A nanobody against a DUF5615 domain-containing protein

The target, a DUF5615 domain-containing protein: MTKRKSSRVPDRLTILLDQNVPQAVVSWLKLLKPTWAVFHTGDVGLSGKSDEEVFAWAQQQGAVVVTFDEDFADGRSFPAQRHHGIVRLRVWPTTIEETEQALGRLLSEVTEAELTTSLIIVDRSRIRVRTRPQ

The starting nanobody: EVQLVESGGGLVQAGGSLRLSCAASGRTSIVLAMGWFRQAPGKERTFVARILLYVPKTYYADSVKGRFTISRDNAKNTVYLQMNSLKPEDTAIYYCAAQRSADDDDDYDYWGQGTQVTVSS

The two are predicted to dock like this:
Amino acid sequence: MTKRKSSRVPDRLTILLDQNVPQAVVSWLKLLKPTWAVFHTGDVGLSGKSDEEVFAWAQQQGAVVVTFDEDFADGRSFPAQRHHGIVRLRVWPTTIEETEQALGRLLSEVTEAELTTSLIIVDRSRIRVRTRPQ
Amino acid sequence: EVQLVESGGGLVQAGGSLRLSCAASGRTSIVLAMGWFRQAPGKERTFVARILLYVPKTYYADSVKGRFTISRDNAKNTVYLQMNSLKPEDTAIYYCAAQRSADDDDDYDYWGQGTQVTVSS
Repeated sequence: MTKRKSSRVPDRLTILLDQNVPQAVVSWLKLLKPTWAVFHTGDVGLSGKSDEEVFAWAQQQGAVVVTFDEDFADGRSFPAQRHHGIVRLRVWPTTIEETEQALGRLLSEVTEAELTTSLIIVDRSRIRVRTRPQ
Repeated sequence: EVQLVESGGGLVQAGGSLRLSCAASGRTSIVLAMGWFRQAPGKERTFVARILLYVPKTYYADSVKGRFTISRDNAKNTVYLQMNSLKPEDTAIYYCAAQRSADDDDDYDYWGQGTQVTVSS
């Protein structure tokens, strides 16, 4: 076993789901991606913390942030810092079913490389990917 | 845990049609793609068709393009294979399979027990 398919080697991503994401979605995502480190803000002491504090944790961990917060994904709050991926979910209500549908679309259309380098907006009908410049 | 049950197989004349169904049960929310495979006697199992369940994308083996259509009814957790213009070489056991991944290179995690399709000349 001396060679792997280069584009298909599983990545070990770190994912932080914000407090409005149902806890059951954490469990669901871990089943889909067993090599990912998936956290909820409640699991890491970030419940009720500011967007700046959540972003700082994500920077320290190299984590992709998954959030419903429209203002979190606006880059203006963190213009001098590079993110490690931001996924903004624009679906309502924020039920388990709606959140899983949004993340299922994300996982079906977006590569792991895009996840870690892009601002991604997921609504009910489409996904928009904005890769940050070098 | 996901269970898959195929139905709709049978005997049909060449040129005829059949519709296969695959009903998924259990924790179906972790299934991102489903597909059909077939195995003729003495041969390896080969890919037929694949459908993604969260986005509207389908894929077909060259040997069935234009004759077979894969579709889904997410409310029923069911995937269908409409097989038209059937030929004797389509004779096989048809298996439904499901993936927890949308990547076409990843293995299928769940398999049904198969349904026999026999196309007579």

Numbering runs sequentially along each chain, without an antibody scheme. All structures and binding effects here are computed, and none is an experimental observation.

The site spans two helical stretches of the target, one carrying Trp28, Leu31 and Leu32, the other running from Glu100 to Glu109, with loop residues such as Lys5 and Lys33 at the edges. The binder's CDR1 meets the first stretch: Arg27 and Ile30 lie against target Leu31, Ser29 makes a backbone hydrogen bond to target Trp28, and binder Leu32 meets the target's own Leu32. In CDR2, Tyr54 covers target Gln101, Gly104 and Arg105, and Val55 covers target Arg105, Ser108 and Glu109. In CDR3, Arg100 hydrogen-bonds to the backbone of target Leu31, and Ala102 rests on target Ser108.

Each step mutates the binder in the parent, meaning the best design so far, and is judged against it.

For p.Leu52Pro/p.Arg100Val/p.Asp103Glu/p.Asp105Glu, the model expects binding to fall sharply. The variant cannot be placed reliably on the target. Valine cannot reproduce the side-chain hydrogen bonding of binder Arg100, and proline may distort CDR2 where Leu52 brushed target Ser108, but these effects cannot be separated from the two acidic swaps.

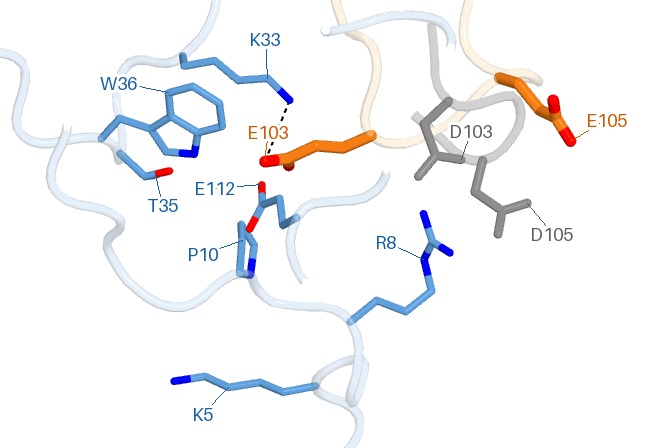
The p.Asp103Glu/p.Asp105Glu mutations near target Lys5, Arg8 and Lys33, with old side chains gray, new ones orange and target residues blue. Throughout, dashed lines are the polar contacts of just the one model drawn; the discussion ignores those that don't recur across predictions.

When p.Leu32Asn/p.Leu52Tyr/p.Arg100Asp/p.Asp105Glu is introduced into the parent, predicted binding declines steeply. No dependable complex emerges. A polar amide now replaces the leucine facing target Leu32, and the charge at binder position 100 is reversed; either could hurt, as could the extra bulk at 52.

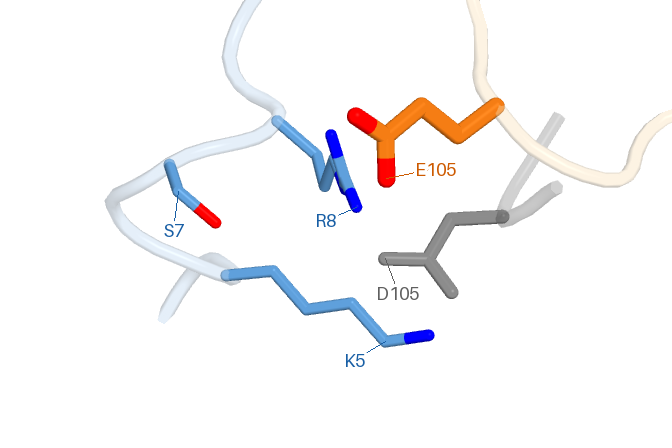
The p.Asp105Glu mutation, laid onto the parent's pose, with target Lys5, Ser7 and Arg8.

The p.Ile30Val variant is predicted to lose affinity. Binder Ile30 sat against target Leu31, whereas valine, one carbon smaller, only grazes target Trp28 and Leu32. This hydrophobic patch seems to need the longer reach.

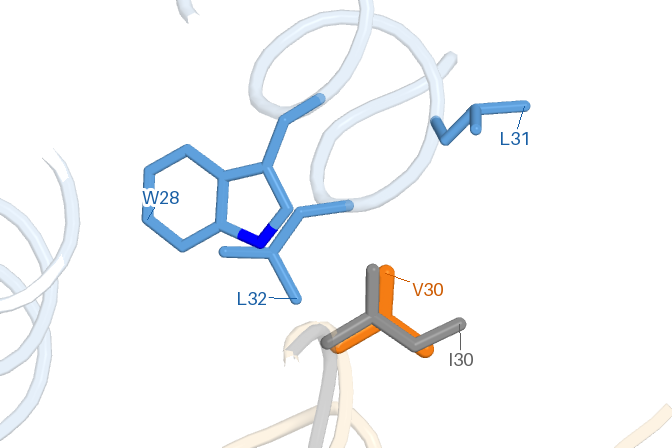
The p.Ile30Val mutation with target Trp28, Leu31 and Leu32.

For p.Ser29Asn/p.Leu32Phe/p.Leu52Val/p.Arg100Lys, the model expects a large fall in binding. The docking becomes uncertain, although each swap roughly preserves chemical character. Phenylalanine may crowd target Leu32, and lysine lacks the guanidinium that suits arginine to a backbone carbonyl, but no single culprit is isolated.

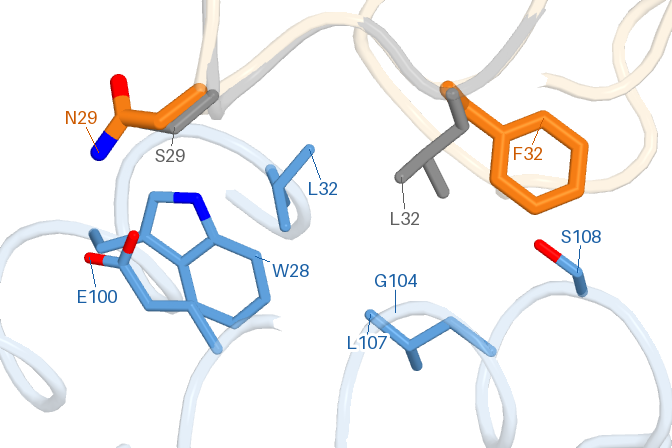
The p.Ser29Asn and p.Leu32Phe mutations, laid onto the parent's pose, with target Trp28, Leu32 and Leu107.

When p.Asp103Leu is introduced, predicted binding improves. The aspartate had no lasting partner, while leucine settles against target Ser108 and Thr111, plausibly burying more surface at the end of the helix. Binder Ile30 slips from its close fit on target Leu31, yet the balance is favorable, and this variant becomes the parent.

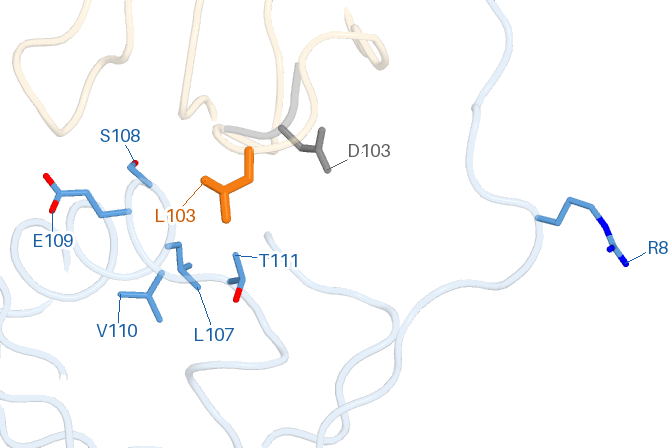
The p.Asp103Leu mutation with target Ser108, Glu109 and Thr111.

The p.Ile30Ser variant is expected to lose much of the parent's affinity. Binder Ile30 now only skims target Trp28, Leu31 and Leu32, but with serine there the complex has no well-defined arrangement. As with valine, removing nonpolar bulk probably leaves that patch poorly covered.

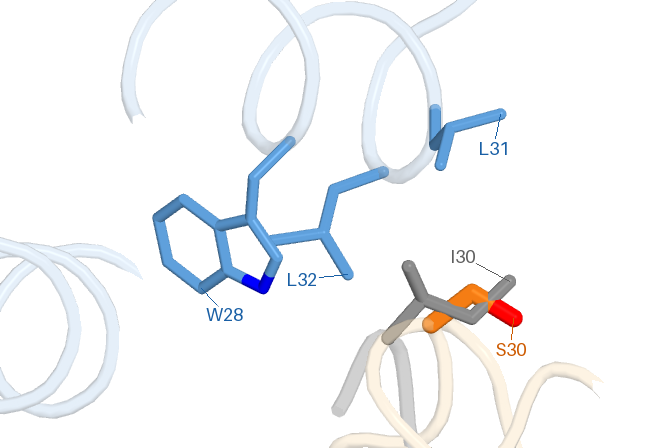
The p.Ile30Ser mutation with target Trp28, Leu31 and Leu32.

For p.Tyr54Thr, the model expects binding to drop a long way. The tyrosine spans target Gln101, Gly104 and Arg105, and without it no convincing binding mode remains. Glycine leaves an open spot on a helix face that a flat ring can fill, and threonine is presumably too short to do so.

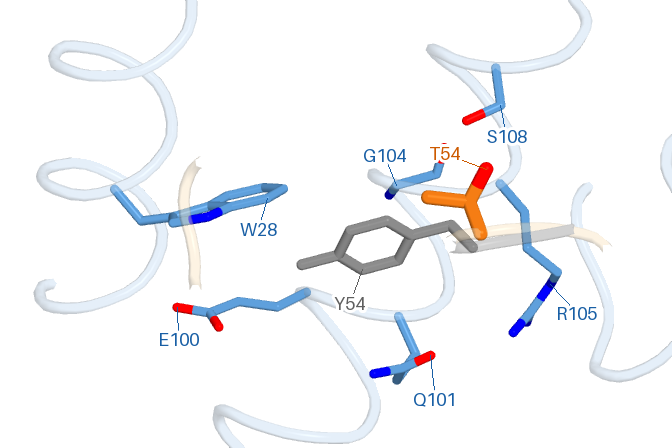
The p.Tyr54Thr mutation, laid onto the parent's pose, with target Gln101, Gly104 and Arg105.

When p.Leu32Val is introduced, computed binding declines severely. The binder no longer has a reliable position on the target. Valine is hydrophobic too, so the likely problem is shape: it is shorter, branches nearer the backbone and may fall short of target Leu32.

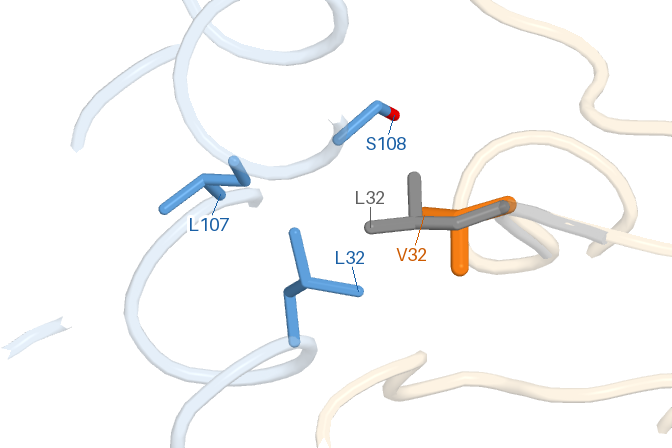
The p.Leu32Val mutation, laid onto the parent's pose, with target Leu32, Leu107 and Ser108.

The p.Ile30Tyr/p.Tyr54Asp/p.Asp104Ser/p.Asp107Lys variant is predicted to lose a great deal of affinity. Its placement is unresolved. Binder Asp104 and Asp107 had no persistent contacts to lose, so suspicion falls on the missing ring at 54 and the added one at 30, without settling which matters.

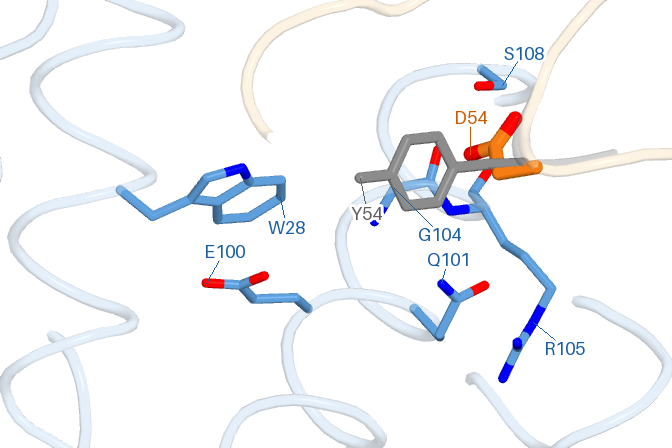
The p.Tyr54Asp mutation, laid onto the parent's pose, with target Gln101, Gly104 and Arg105.

For p.Arg100Pro, the model expects binding to fall heavily. In the parent, the arginine both hydrogen-bonds to the backbone of target Leu31 and lies along target Leu32. Proline has no hydrogen-bond donor and makes only glancing contact with target Leu32 and Lys33. The loss probably reflects both of arginine's jobs, and perhaps a stiffened CDR3.

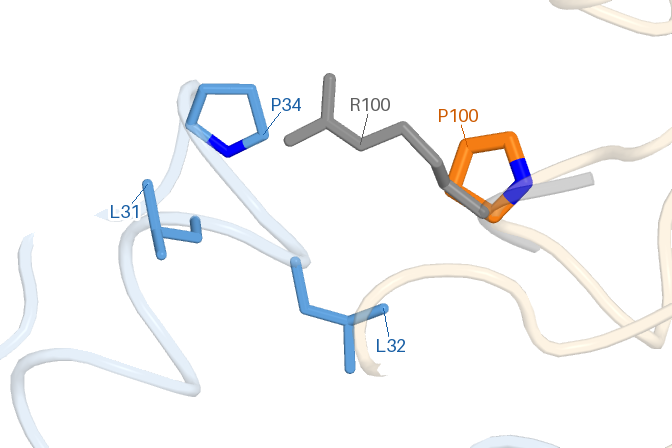
The p.Arg100Pro mutation with target Leu31, Leu32 and Pro34.

When p.Lys57Arg/p.Arg100Lys/p.Leu103Asp/p.Asp107Asn is introduced, predicted binding declines greatly. No trustworthy complex forms in the model. Binder positions 57 and 107 had no regular partners, but the variant gives up both Arg100 and the leucine against target Ser108 and Thr111. Lysine at 100 again fails to yield a good design, though again alongside other mutations.

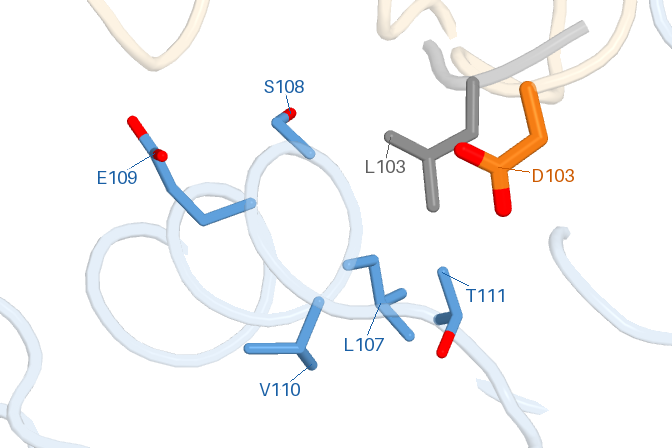
The p.Leu103Asp mutation with target Ser108, Glu109 and Thr111.

The p.Asp104Leu variant is expected to lose affinity by a wide margin. Neither side chain keeps hold of the target, but the neighboring binder Leu103 comes away from target Ser108 and Thr111. The effect looks indirect, perhaps a rearrangement of CDR3 around a bulky hydrophobic residue with no partner.

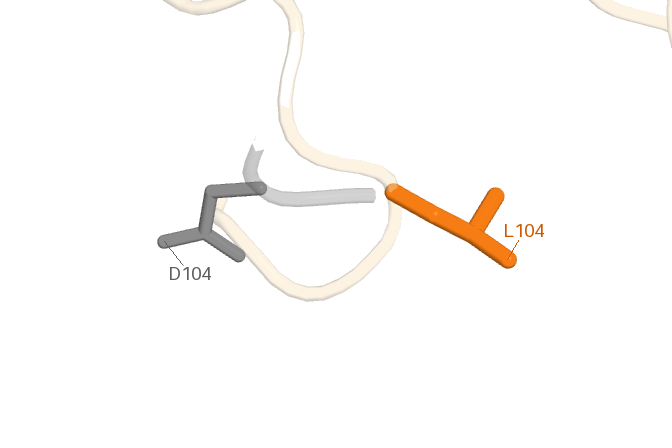
The p.Asp104Leu mutation, with the parent laid onto the new pose and no target residue close enough to draw.

For p.Ile30Leu/p.Leu32Pro/p.Tyr54Val/p.Leu103Ile, the model expects a steep fall in binding. The binder's orientation becomes uncertain. All the new residues are nonpolar, but binder Leu32 and Tyr54, each sensitive when mutated alone, are gone together. Hydrophobicity without the matching shape appears insufficient.

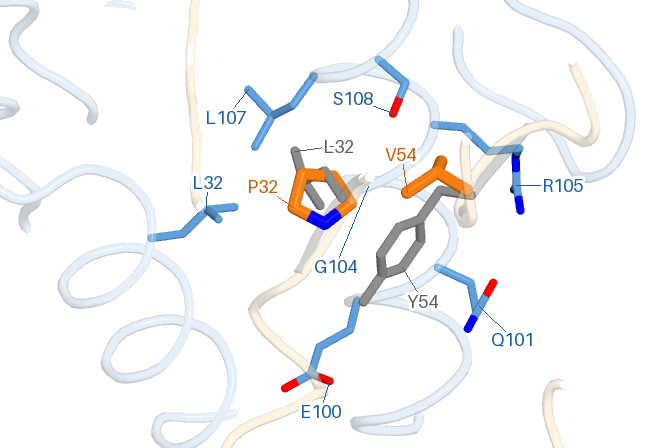
The p.Leu32Pro and p.Tyr54Val mutations, laid onto the parent's pose, with target Leu32, Gly104 and Arg105.

When p.Thr28Ile/p.Gln99Gly/p.Leu103Asp/p.Asp104Ser is introduced, predicted binding improves. The new residues at 28, 99 and 104 make no sustained contact, and the restored Asp103 only brushes target Ser6, giving up Ser108 and Thr111. The gains lie elsewhere: binder Ile30 is back against target Leu31, and binder Leu32 now also reaches target Leu107. The loops may be seating better, though no one mutation can take the credit. This variant becomes the parent.

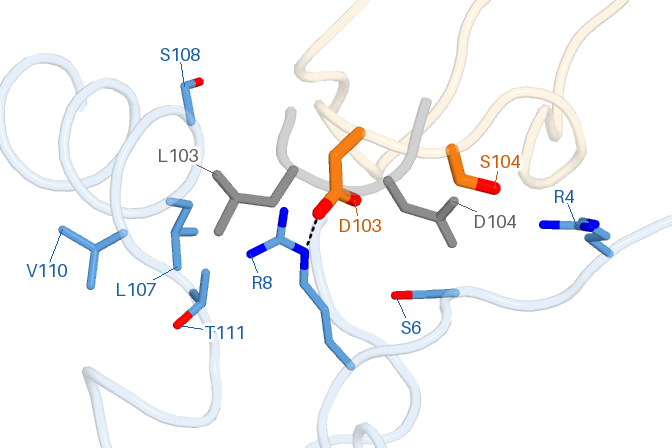
The p.Leu103Asp/p.Asp104Ser mutations with target Ser6, Arg8, Ser108 and Thr111.

The p.Ser101Thr variant is predicted to keep roughly the parent's affinity. The binder shifts on the target, but neither serine nor threonine engages it consistently. The extra methyl seems to be tolerated without benefit, and the parent stands.

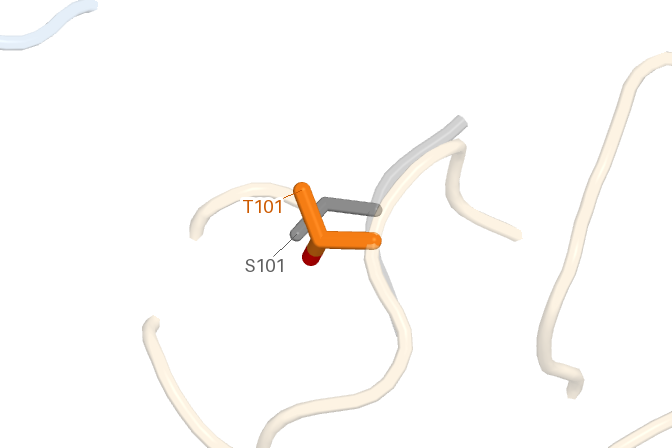
The p.Ser101Thr mutation, with no target residue close enough to draw.

For p.Ser29Leu, the model expects binding to fall. The backbone hydrogen bond to target Trp28 survives, so the contacts do not explain the loss. A small polar side chain may simply suit this part of CDR1 better.

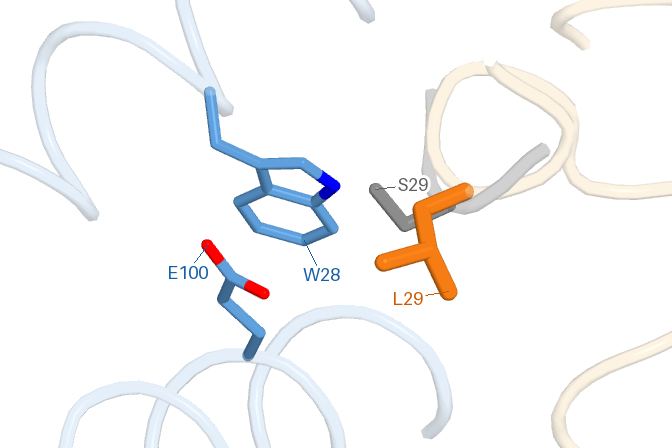
The p.Ser29Leu mutation with target Trp28 and Glu100.

When p.Asp106Tyr is introduced, predicted binding holds about steady. The aspartate's faint contact with target Lys5 disappears and tyrosine finds no replacement, suggesting that this potential charge pair contributes little. The mutation is not kept.

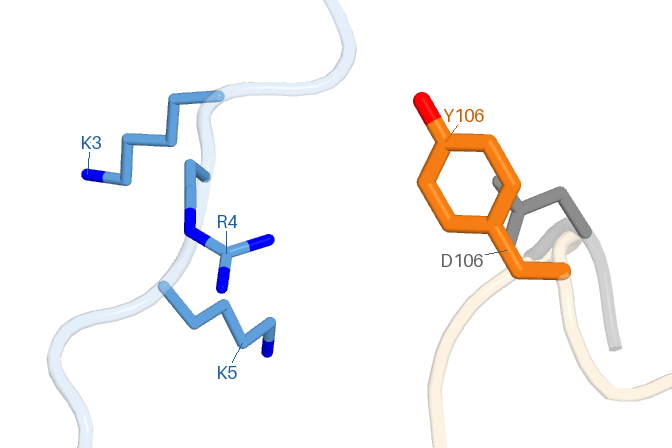
The p.Asp106Tyr mutation with target Lys3, Arg4 and Lys5.

The p.Ser29Tyr/p.Leu32Ser/p.Ala102Gly/p.Asp106Leu variant is expected to lose substantial affinity. The model cannot settle on a complex. Serine is a poor substitute for the leucine bridging target Leu32 and Leu107, glycine removes the methyl on target Ser108, and position 29 again gains bulk; any of these could contribute.

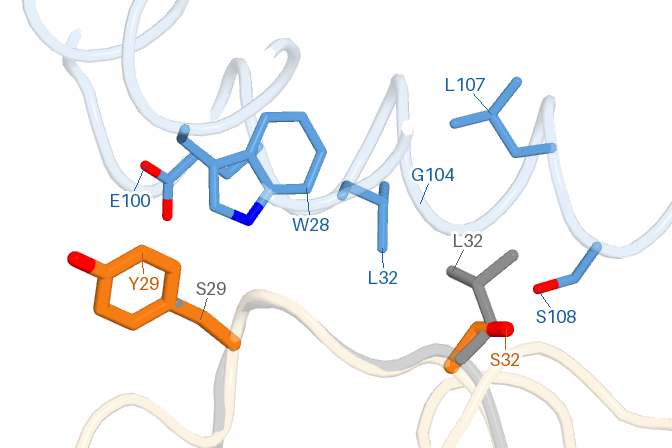
The p.Ser29Tyr and p.Leu32Ser mutations, laid onto the parent's pose, with target Trp28, Leu32 and Leu107.

The best design overall is p.Thr28Ile/p.Gln99Gly/p.Asp104Ser relative to the start, position 103 having returned to aspartate. It is predicted to bind better than the starting nanobody, with moderate confidence in the modelled interface.

Its sequence: EVQLVESGGGLVQAGGSLRLSCAASGRISIVLAMGWFRQAPGKERTFVARILLYVPKTYYADSVKGRFTISRDNAKNTVYLQMNSLKPEDTAIYYCAAGRSADSDDDYDYWGQGTQVTVSS

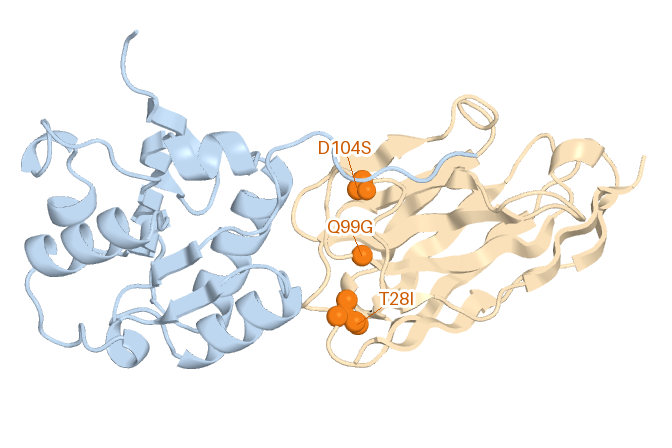
The final complex, with the target pale blue, the binder pale orange and side chains that differ from the start as orange spheres.

For this target, the predictions favor a binder that fits both helical stretches closely. The best-supported requirements are isoleucine at 30 against target Leu31, leucine at 32 against target Leu32 and Leu107, a broad ring such as tyrosine at 54 over target Gly104, and arginine at 100 reaching the backbone of target Leu31. Serine is preferred to leucine at 29. Binder Arg27, Val55 and Ala102 complete the interface but were never tested individually.

The changes to avoid are shortening the side chains at 30, 32 or 54, proline at 100 and leucine at 104. Positions 101 and 106 tolerate the single swaps tried, and leucine at 103 helps in one background without being essential. Further gains look likeliest from leaving the central contacts intact and adjusting the loop residues around them.